# Editing a minibinder against a DUF695 domain-containing protein

The surface covered here belongs to a DUF695 domain-containing protein from Rhodocyclales. It consists of strands bearing both nonpolar and polar side chains, bordered by a leucine- and proline-containing loop and a helix with several charges. A 72-residue minibinder lays its second helix across it.

Target sequence: MKLPIPRCLIHWFGALLFFAWVPVCQAQTQSALGPWLILERNLNEQPEIVSVIRDLPSKDIQQRFPVLLKIMWGYEALPNGLPTERDLILARKLYSGLDSLVGEQGIHAMTRTGGGGRTMYYYVKEAGTLNKGIRAFFDAYPPISVKVVASKDPSWQRVREMLSAIKR

Starting binder: MDILQRIKQKVKEMLVSGLTKKEYKLAKVIFYVKLDEVVKNYKLNYSGEDGKEEYKEIEKEVEEIKKLLEKK

Modelled complex:
Amino acid sequence: MKLPIPRCLIHWFGALLFFAWVPVCQAQTQSALGPWLILERNLNEQPEIVSVIRDLPSKDIQQRFPVLLKIMWGYEALPNGLPTERDLILARKLYSGLDSLVGEQGIHAMTRTGGGGRTMYYYVKEAGTLNKGIRAFFDAYPPISVKVVASKDPSWQRVREMLSAIKR
Amino acid sequence: MDILQRIKQKVKEMLVSGLTKKEYKLAKVIFYVKLDEVVKNYKLNYSGEDGKEEYKEIEKEVEEIKKLLEKK
Repeated sequence: MKLPIPRCLIHWFGALLFFAWVPVCQAQTQSALGPWLILERNLNEQPEIVSVIRDLPSKDIQQRFPVLLKIMWGYEALPNGLPTERDLILARKLYSGLDSLVGEQGIHAMTRTGGGGRTMYYYVKEAGTLNKGIRAFFDAYPPISVKVVASKDPSWQRVREMLSAIKR
Repeated sequence: MDILQRIKQKVKEMLVSGLTKKEYKLAKVIFYVKLDEVVKNYKLNYSGEDGKEEYKEIEKEVEEIKKLLEKK
């Protein structure tokens, strides 16, 4: 009789590891769907910075994440439509936290910054509870106001359109 | 690392381009936004031990570019 420590920790660790580990590990490896294209465009004669995955994932992955979740942040813009350096410092913290919140439930496919706003495009399995978690996350940061809009996009058409526009 | 080298070259070109102080201040933010996207792309890749050394090199290069941006 003795030493079930490896069994207890392994079973508990295994269950918690699969639950907590899989979302974190897979989200980190899924962001490596990169490299991302990072480019500058014109948006009403002002700069717009776009980052977007270079290649669409497999159709199997697209089918797993058929809901486009747009998270739109309106910031007080500089004269060229971009955020202040102070707002970028805050945005870095929120950007990291948002990716962690989404985890394995989605893929961050594109971000557009310019014209007084940043829109982050996530393809997710479903919007319901994730939408509520995202709103609660941003509500903890009262100076930042976001709008979250979900729509079905099982063919990842929004990303396909951007990639086509870039590769022309 | 290619994208950071291209960004660094564009910053060096901007430093000698004759922009006014006001113009430079606005242009600097374009690069900060771009650098944030580069860091995001590589930050998620370092979650395993295999990526940690590459991410450290990325952070070092990003800091070098930020120092160039702040010279003016």

All structures and binding effects described, however plausible, are computed predictions rather than measurements. Each variant edits the running best, initially the starting binder, and is compared with it.

## E37->R/N45->I

Predicted affinity decreases sharply. Binder E37 had hydrogen-bonded to target S51 and Y95 and formed a salt bridge with target R118, while binder N45 only grazed the surface. The variant cannot be placed reliably. Arginine's bulk and repulsion from R118 are plausible causes, though the edits are not separated.

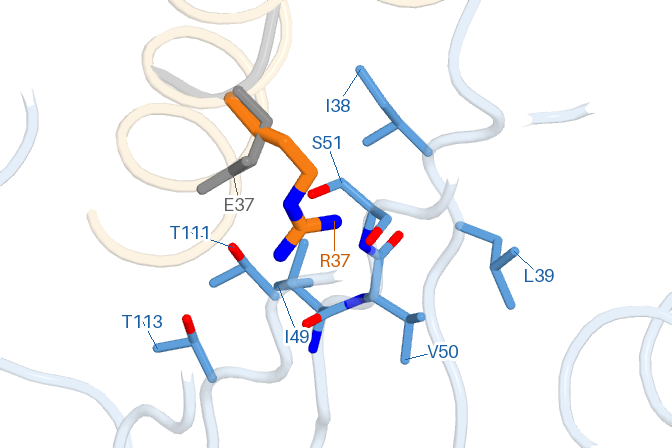
E37->R overlaid on the earlier pose near target I38, I49 and S51, with the old side chain gray, the new one orange and target residues blue. Throughout, dashed lines are the polar contacts of just the one model drawn; only those that persist from model to model count as bonds in the text.

## V29->I/K40->R

This pair is predicted to strengthen binding and becomes the running best. Binder I29 keeps valine's contacts with target L78 and L82 and, being a carbon larger, also reaches target E85. Binder R40, like lysine, touches target Y95, hydrogen-bonds to H108 and pairs with D99. The binder shifts, and its I3 leaves target I38. Neither edit can be credited alone.

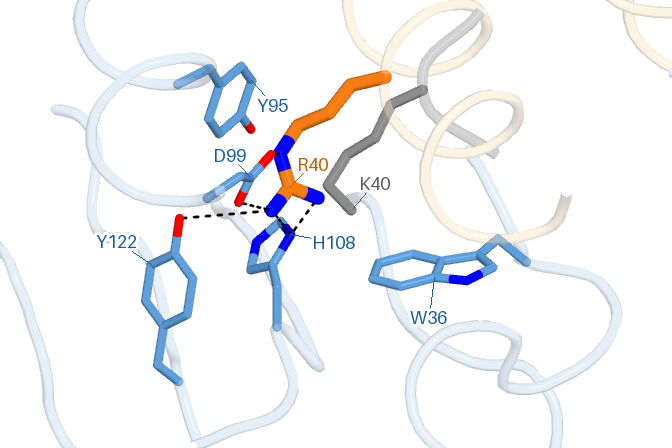
K40->R beside target Y95, D99 and H108.

## Y32->L

Predicted affinity increases, so L32 joins I29 and R40 in the running best. Leucine lies against target E85 as tyrosine did, but the binder resettles and its I3 regains target I38. A smaller nonpolar side chain may let the second helix seat more comfortably.

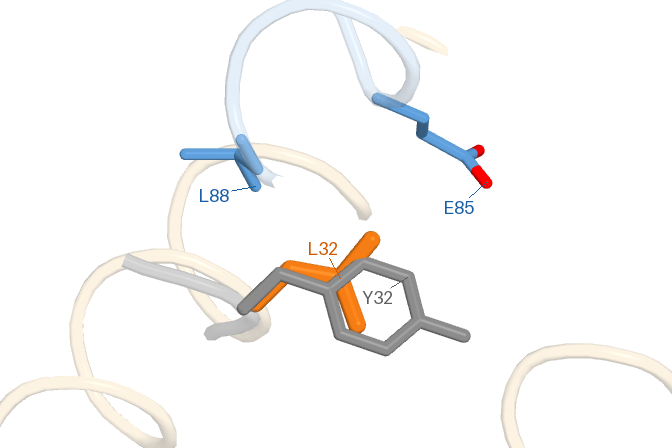
Y32->L beside target E85 and L88.

## E37->D/N45->A

The variant scores below the running best. Aspartate retains the charge on a shorter side chain, losing the hydrogen bonds to target S51 and Y95 and the salt bridge to R118. It may therefore leave a charge poorly paired in the interface. Alanine also removes a hydrogen bond that binder N45 now makes to the backbone of target G34.

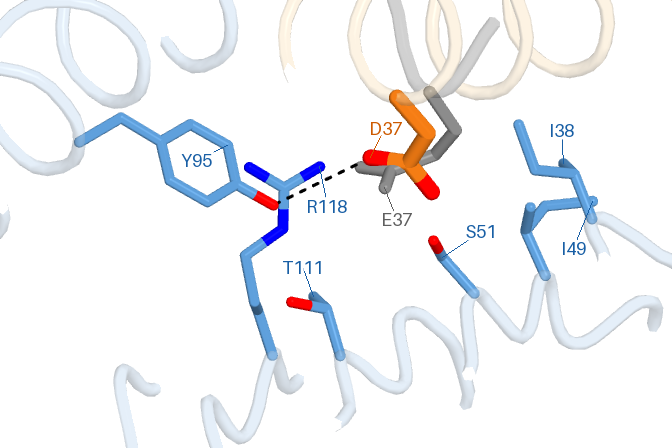
E37->D among target S51, Y95 and R118.

## L26->G

This edit is predicted to weaken binding. Binder L26, early in the second helix, rests against the target loop at L78, P79 and N80. Glycine preserves the backbone hydrogen bond to N80 but has no side chain to cover the loop. Lost packing and added flexibility are likely costs.

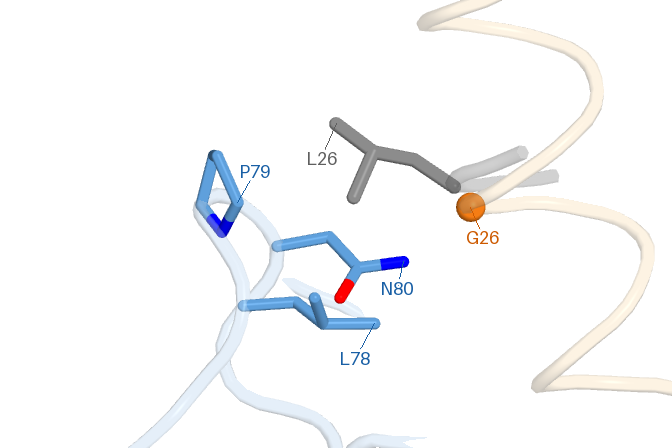
L26->G beside target L78, P79 and N80.

## L26->F

Phenylalanine is predicted to impair binding. Its ring touches the same target loop residues as leucine, but the backbone hydrogen bond to target N80 disappears, and binder V33 loses target P83. The loop seems to select for shape as well as nonpolar character.

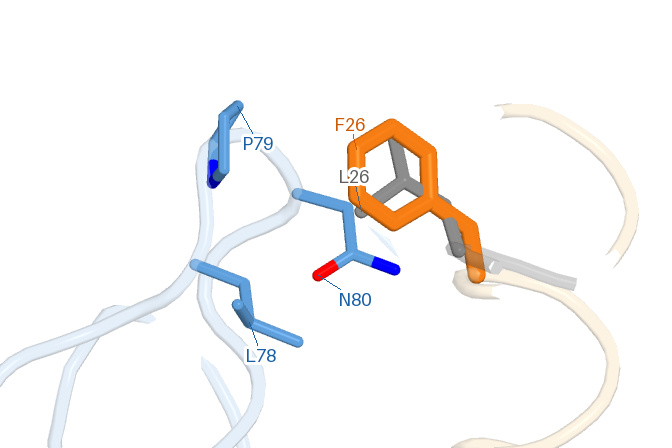
L26->F beside target L78, P79 and N80.

## E13->D

Predicted affinity is essentially unchanged, and the edit is not kept. Neither acid makes lasting contact with the target from this position in the binder's first helix.

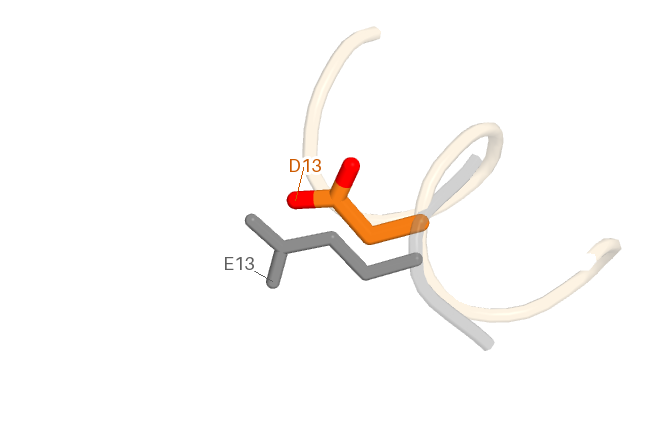
E13->D, with no target residue near enough to draw.

## E37->Q/R40->P

Together these edits are predicted to be severely damaging. Neutral glutamine loses the salt bridge to target R118 and hydrogen-bonds to target S51, T113 and the backbone of I49 and T111. Proline retains only the contact with target Y95. The binder shifts, and its L26 loses target P79 and the bond to N80. Proline lacks the backbone NH that supports a helix and may distort this one, although its effect is not isolated.

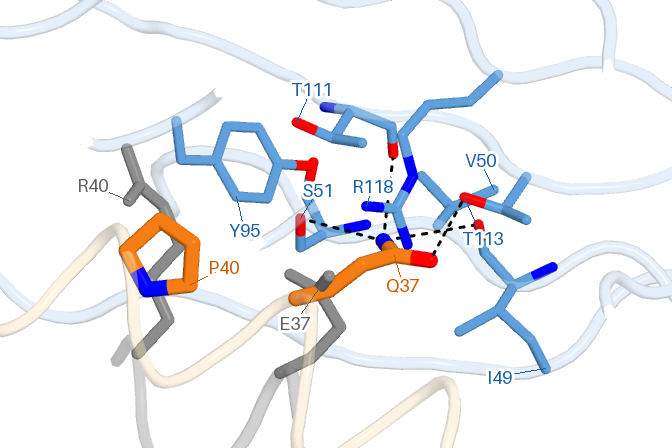
E37->Q/R40->P near target I49, S51, Y95 and R118.

## Q5->K

The variant scores level with the running best, which stays. Position 5, in the binder's first helix, has no persistent target contact before or after, so the added charge apparently finds no partner.

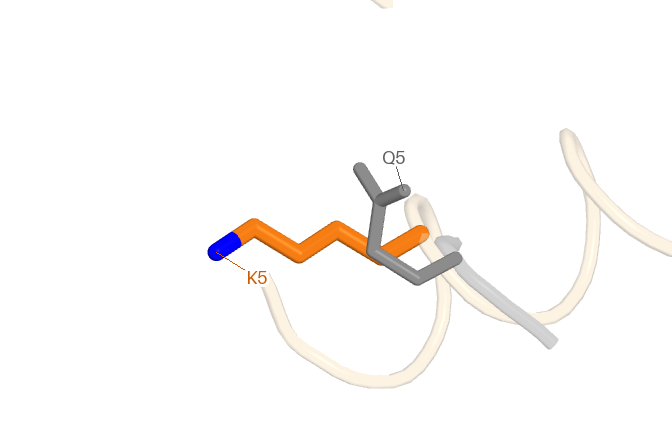
Q5->K, with no target residue within drawing range.

## E37->V/N45->R

Predicted affinity decreases. Valine still touches target I38 and S51 but cannot make glutamate's polar bonds, and its branched shape may suit this helical site poorly. Binder R45 gives up the hydrogen bond to target G34 and merely brushes that region. Either edit could contribute.

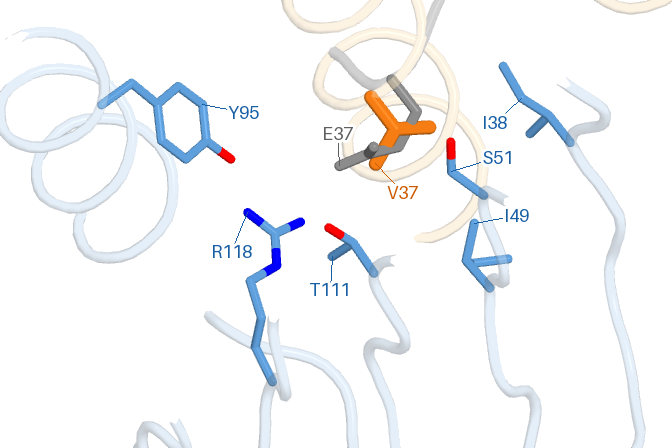
E37->V among target I38, S51, Y95 and R118.

## Y46->N

This edit is predicted to be damaging. Neither residue holds a target contact from this binder loop, although binder V33 loses target P83. The contacts offer no clear explanation; tyrosine may support the binder's own fold.

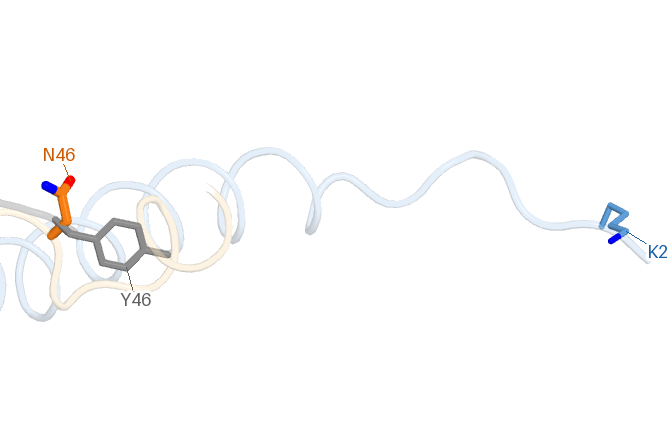
Y46->N with target K2.

## I29->N/R40->Y

The pair is predicted to weaken binding. Binder N29 keeps target L78 and hydrogen-bonds to the backbone of P83, but loses isoleucine's packing against target L82, T84 and E85. Binder Y40 replaces the salt bridge to target D99 with a hydrogen bond and reaches target W36. Poorer coverage of the loop may be the cost, but tyrosine could share the blame.

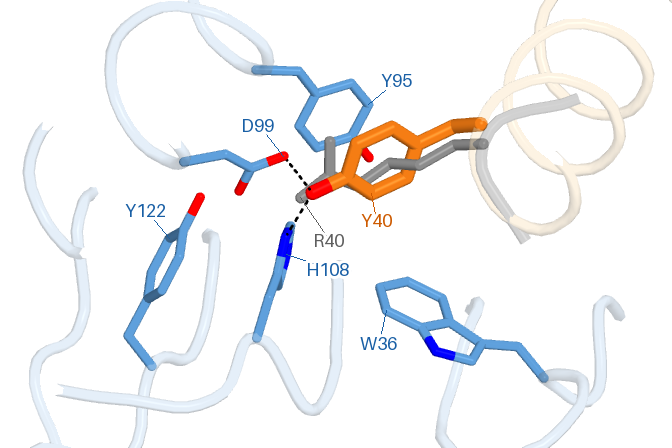
R40->Y beside target W36, Y95, D99 and H108.

## R40->H/L44->I

These edits are predicted to be tolerated, with no gain to carry forward. Histidine stays against target Y95 and H108 and hydrogen-bonds to D99 in place of the salt bridge. Binder I44 keeps target W36 while exchanging target Q30 for H108. Similar overall coverage may explain the similar result.

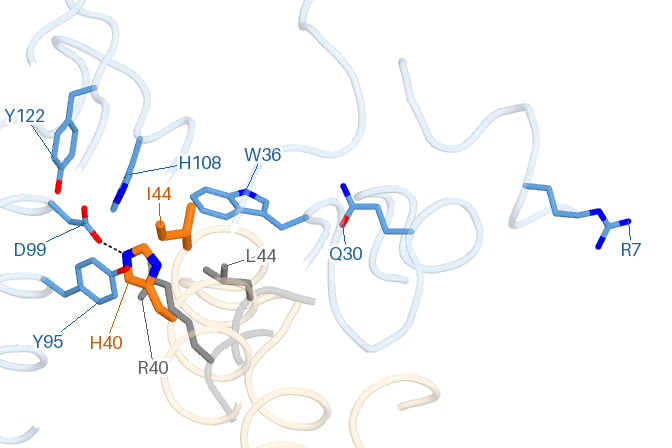
R40->H/L44->I near target Q30, W36, D99 and H108.

## Y55->L

Predicted affinity holds steady, and the running best is retained. Position 55, in the binder's third helix, does not engage the target with either side chain. Contacts rearrange elsewhere, including a new hydrogen bond from binder R40 to target T111, without a net benefit.

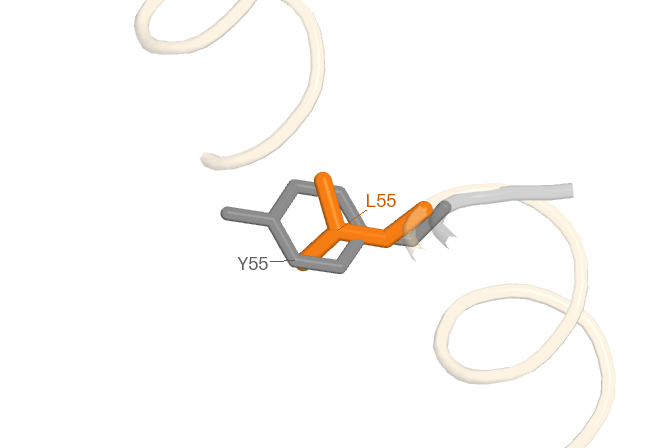
Y55->L, with the old binder overlaid on the new pose and no target residue close enough to show.

## E37->S/N45->A

The variant scores about even with the running best and is not adopted. Serine keeps only target I38, but binder D36 gains a salt bridge to target R118, perhaps compensating for glutamate. Binder A45 lies against target G34 and P35. Since E37->D/N45->A shares the alanine and fares worse, serine appears to suit position 37 better than aspartate does.

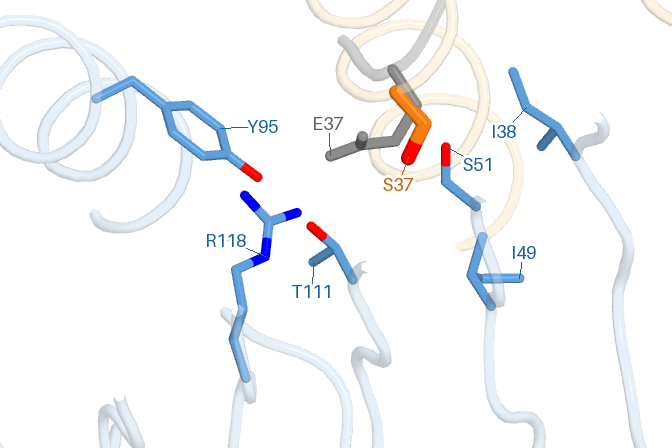
E37->S among target I38, S51, Y95 and R118.

## R40->E

The charge reversal is predicted to be neutral, so arginine stays. The binder's new glutamate rests against target W36 and Y95, close to the like charge of D99, while binder L32 gains target L88. The salt bridge to D99 thus seems to contribute little, or the new packing offsets its loss.

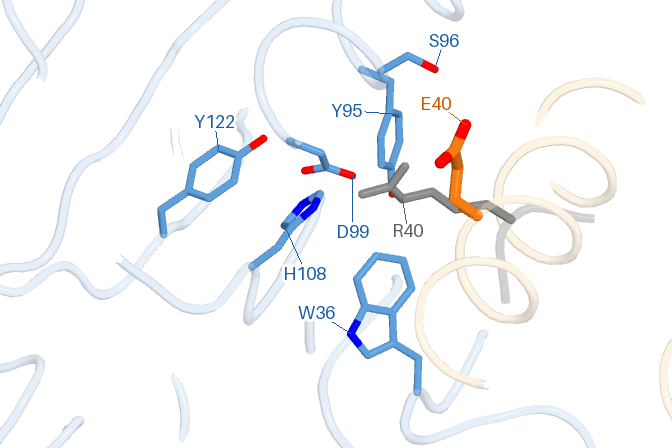
R40->E beside target W36, Y95 and D99.

## I29->R/I30->D

This variant scores far below the running best. The binder's isoleucines had together covered target P47, L78 and L82, and without them no dependable binding pose emerges. Burying charges against this nonpolar patch would strip away their water with little in return, a likely explanation for the pair's effect.

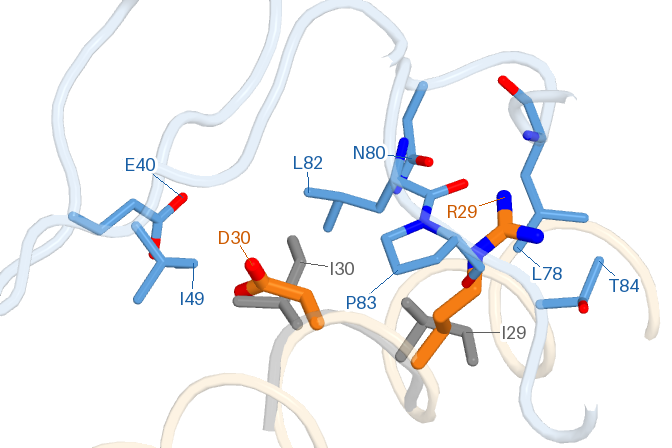
I29->R/I30->D overlaid on the earlier pose near target I49, L78 and L82.

## E37->A

Alanine is predicted to be tolerated, leaving the running best in place. It touches only target I38, while binder D36 switches its salt bridge from target R92 to R118. Glutamate's polar network therefore appears dispensable, possibly because a neighbor can take over part of it. Binder D36 also reaches R118 in lower-scoring variants, so that contact alone is no guarantee.

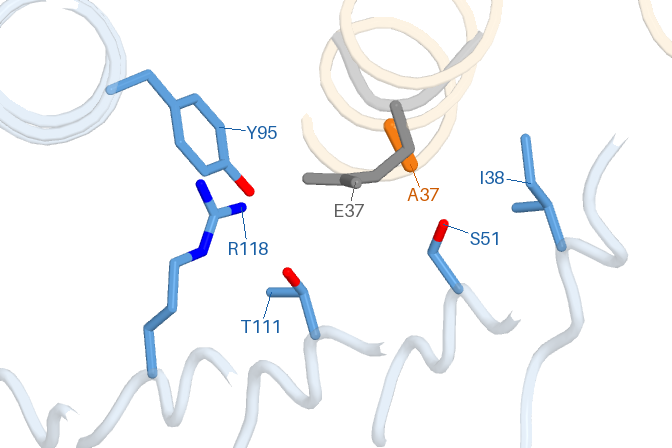
E37->A among target I38, S51, Y95 and R118.

## V33->Y

Tyrosine is predicted to impair binding greatly. Binder V33 nestles among target I49, P83, L88 and T113, where strands, loop and helix meet. The variant's placement is too uncertain to assign contacts, but the large ring probably cannot fit the space that valine fills.

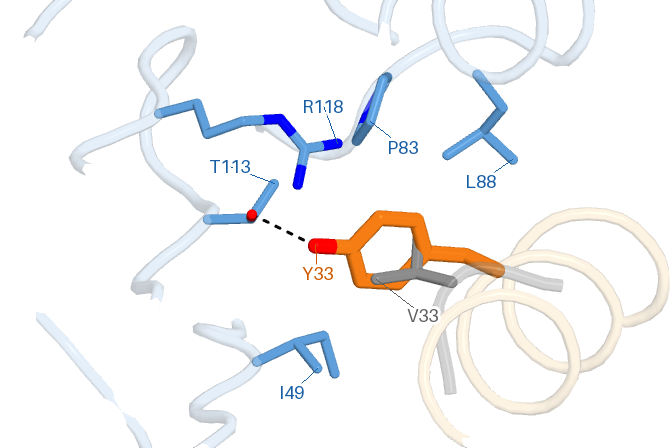
V33->Y with target I49, P83, L88 and T113.

## The best design and what the target favors

The best design overall carries V29->I/Y32->L/K40->R and is predicted to bind more strongly than the starting binder.

Final sequence: MDILQRIKQKVKEMLVSGLTKKEYKLAKIIFLVKLDEVVRNYKLNYSGEDGKEEYKEIEKEVEEIKKLLEKK

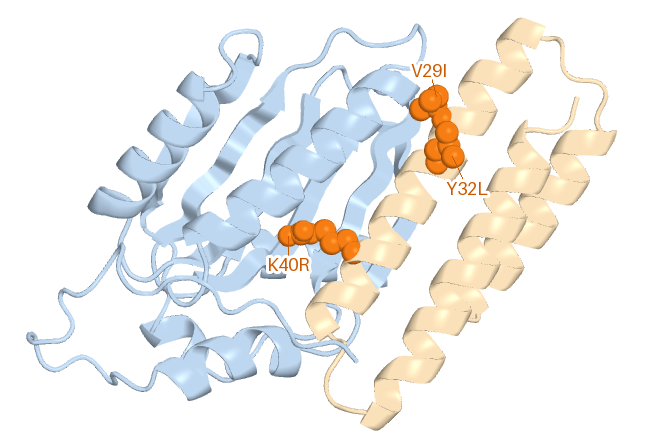
The final complex, with the target pale blue, the binder pale orange and the side chains changed by V29->I/Y32->L/K40->R as orange spheres.

The predictions favor aliphatic side chains of fitting size along the binder's second helix: leucine at 26 against the target loop, isoleucines at 29 and 30 around target L82, leucine at 32 beside target E85, and compact valine at 33. The evidence at 29 and 30 comes only from paired edits.

The binder's polar positions allow more choice than their bonds suggest. Position 37 accepts glutamate, alanine or, in a pair, serine. Position 40 accepts arginine, glutamate or, in a pair, histidine.

The predictions disfavor glycine or phenylalanine at binder position 26, tyrosine at 33, and asparagine in place of the loop tyrosine at 46. Less directly, paired edits argue against charges at 29 and 30, asparagine at 29, proline or tyrosine at 40, and arginine, aspartate, glutamine or valine at 37.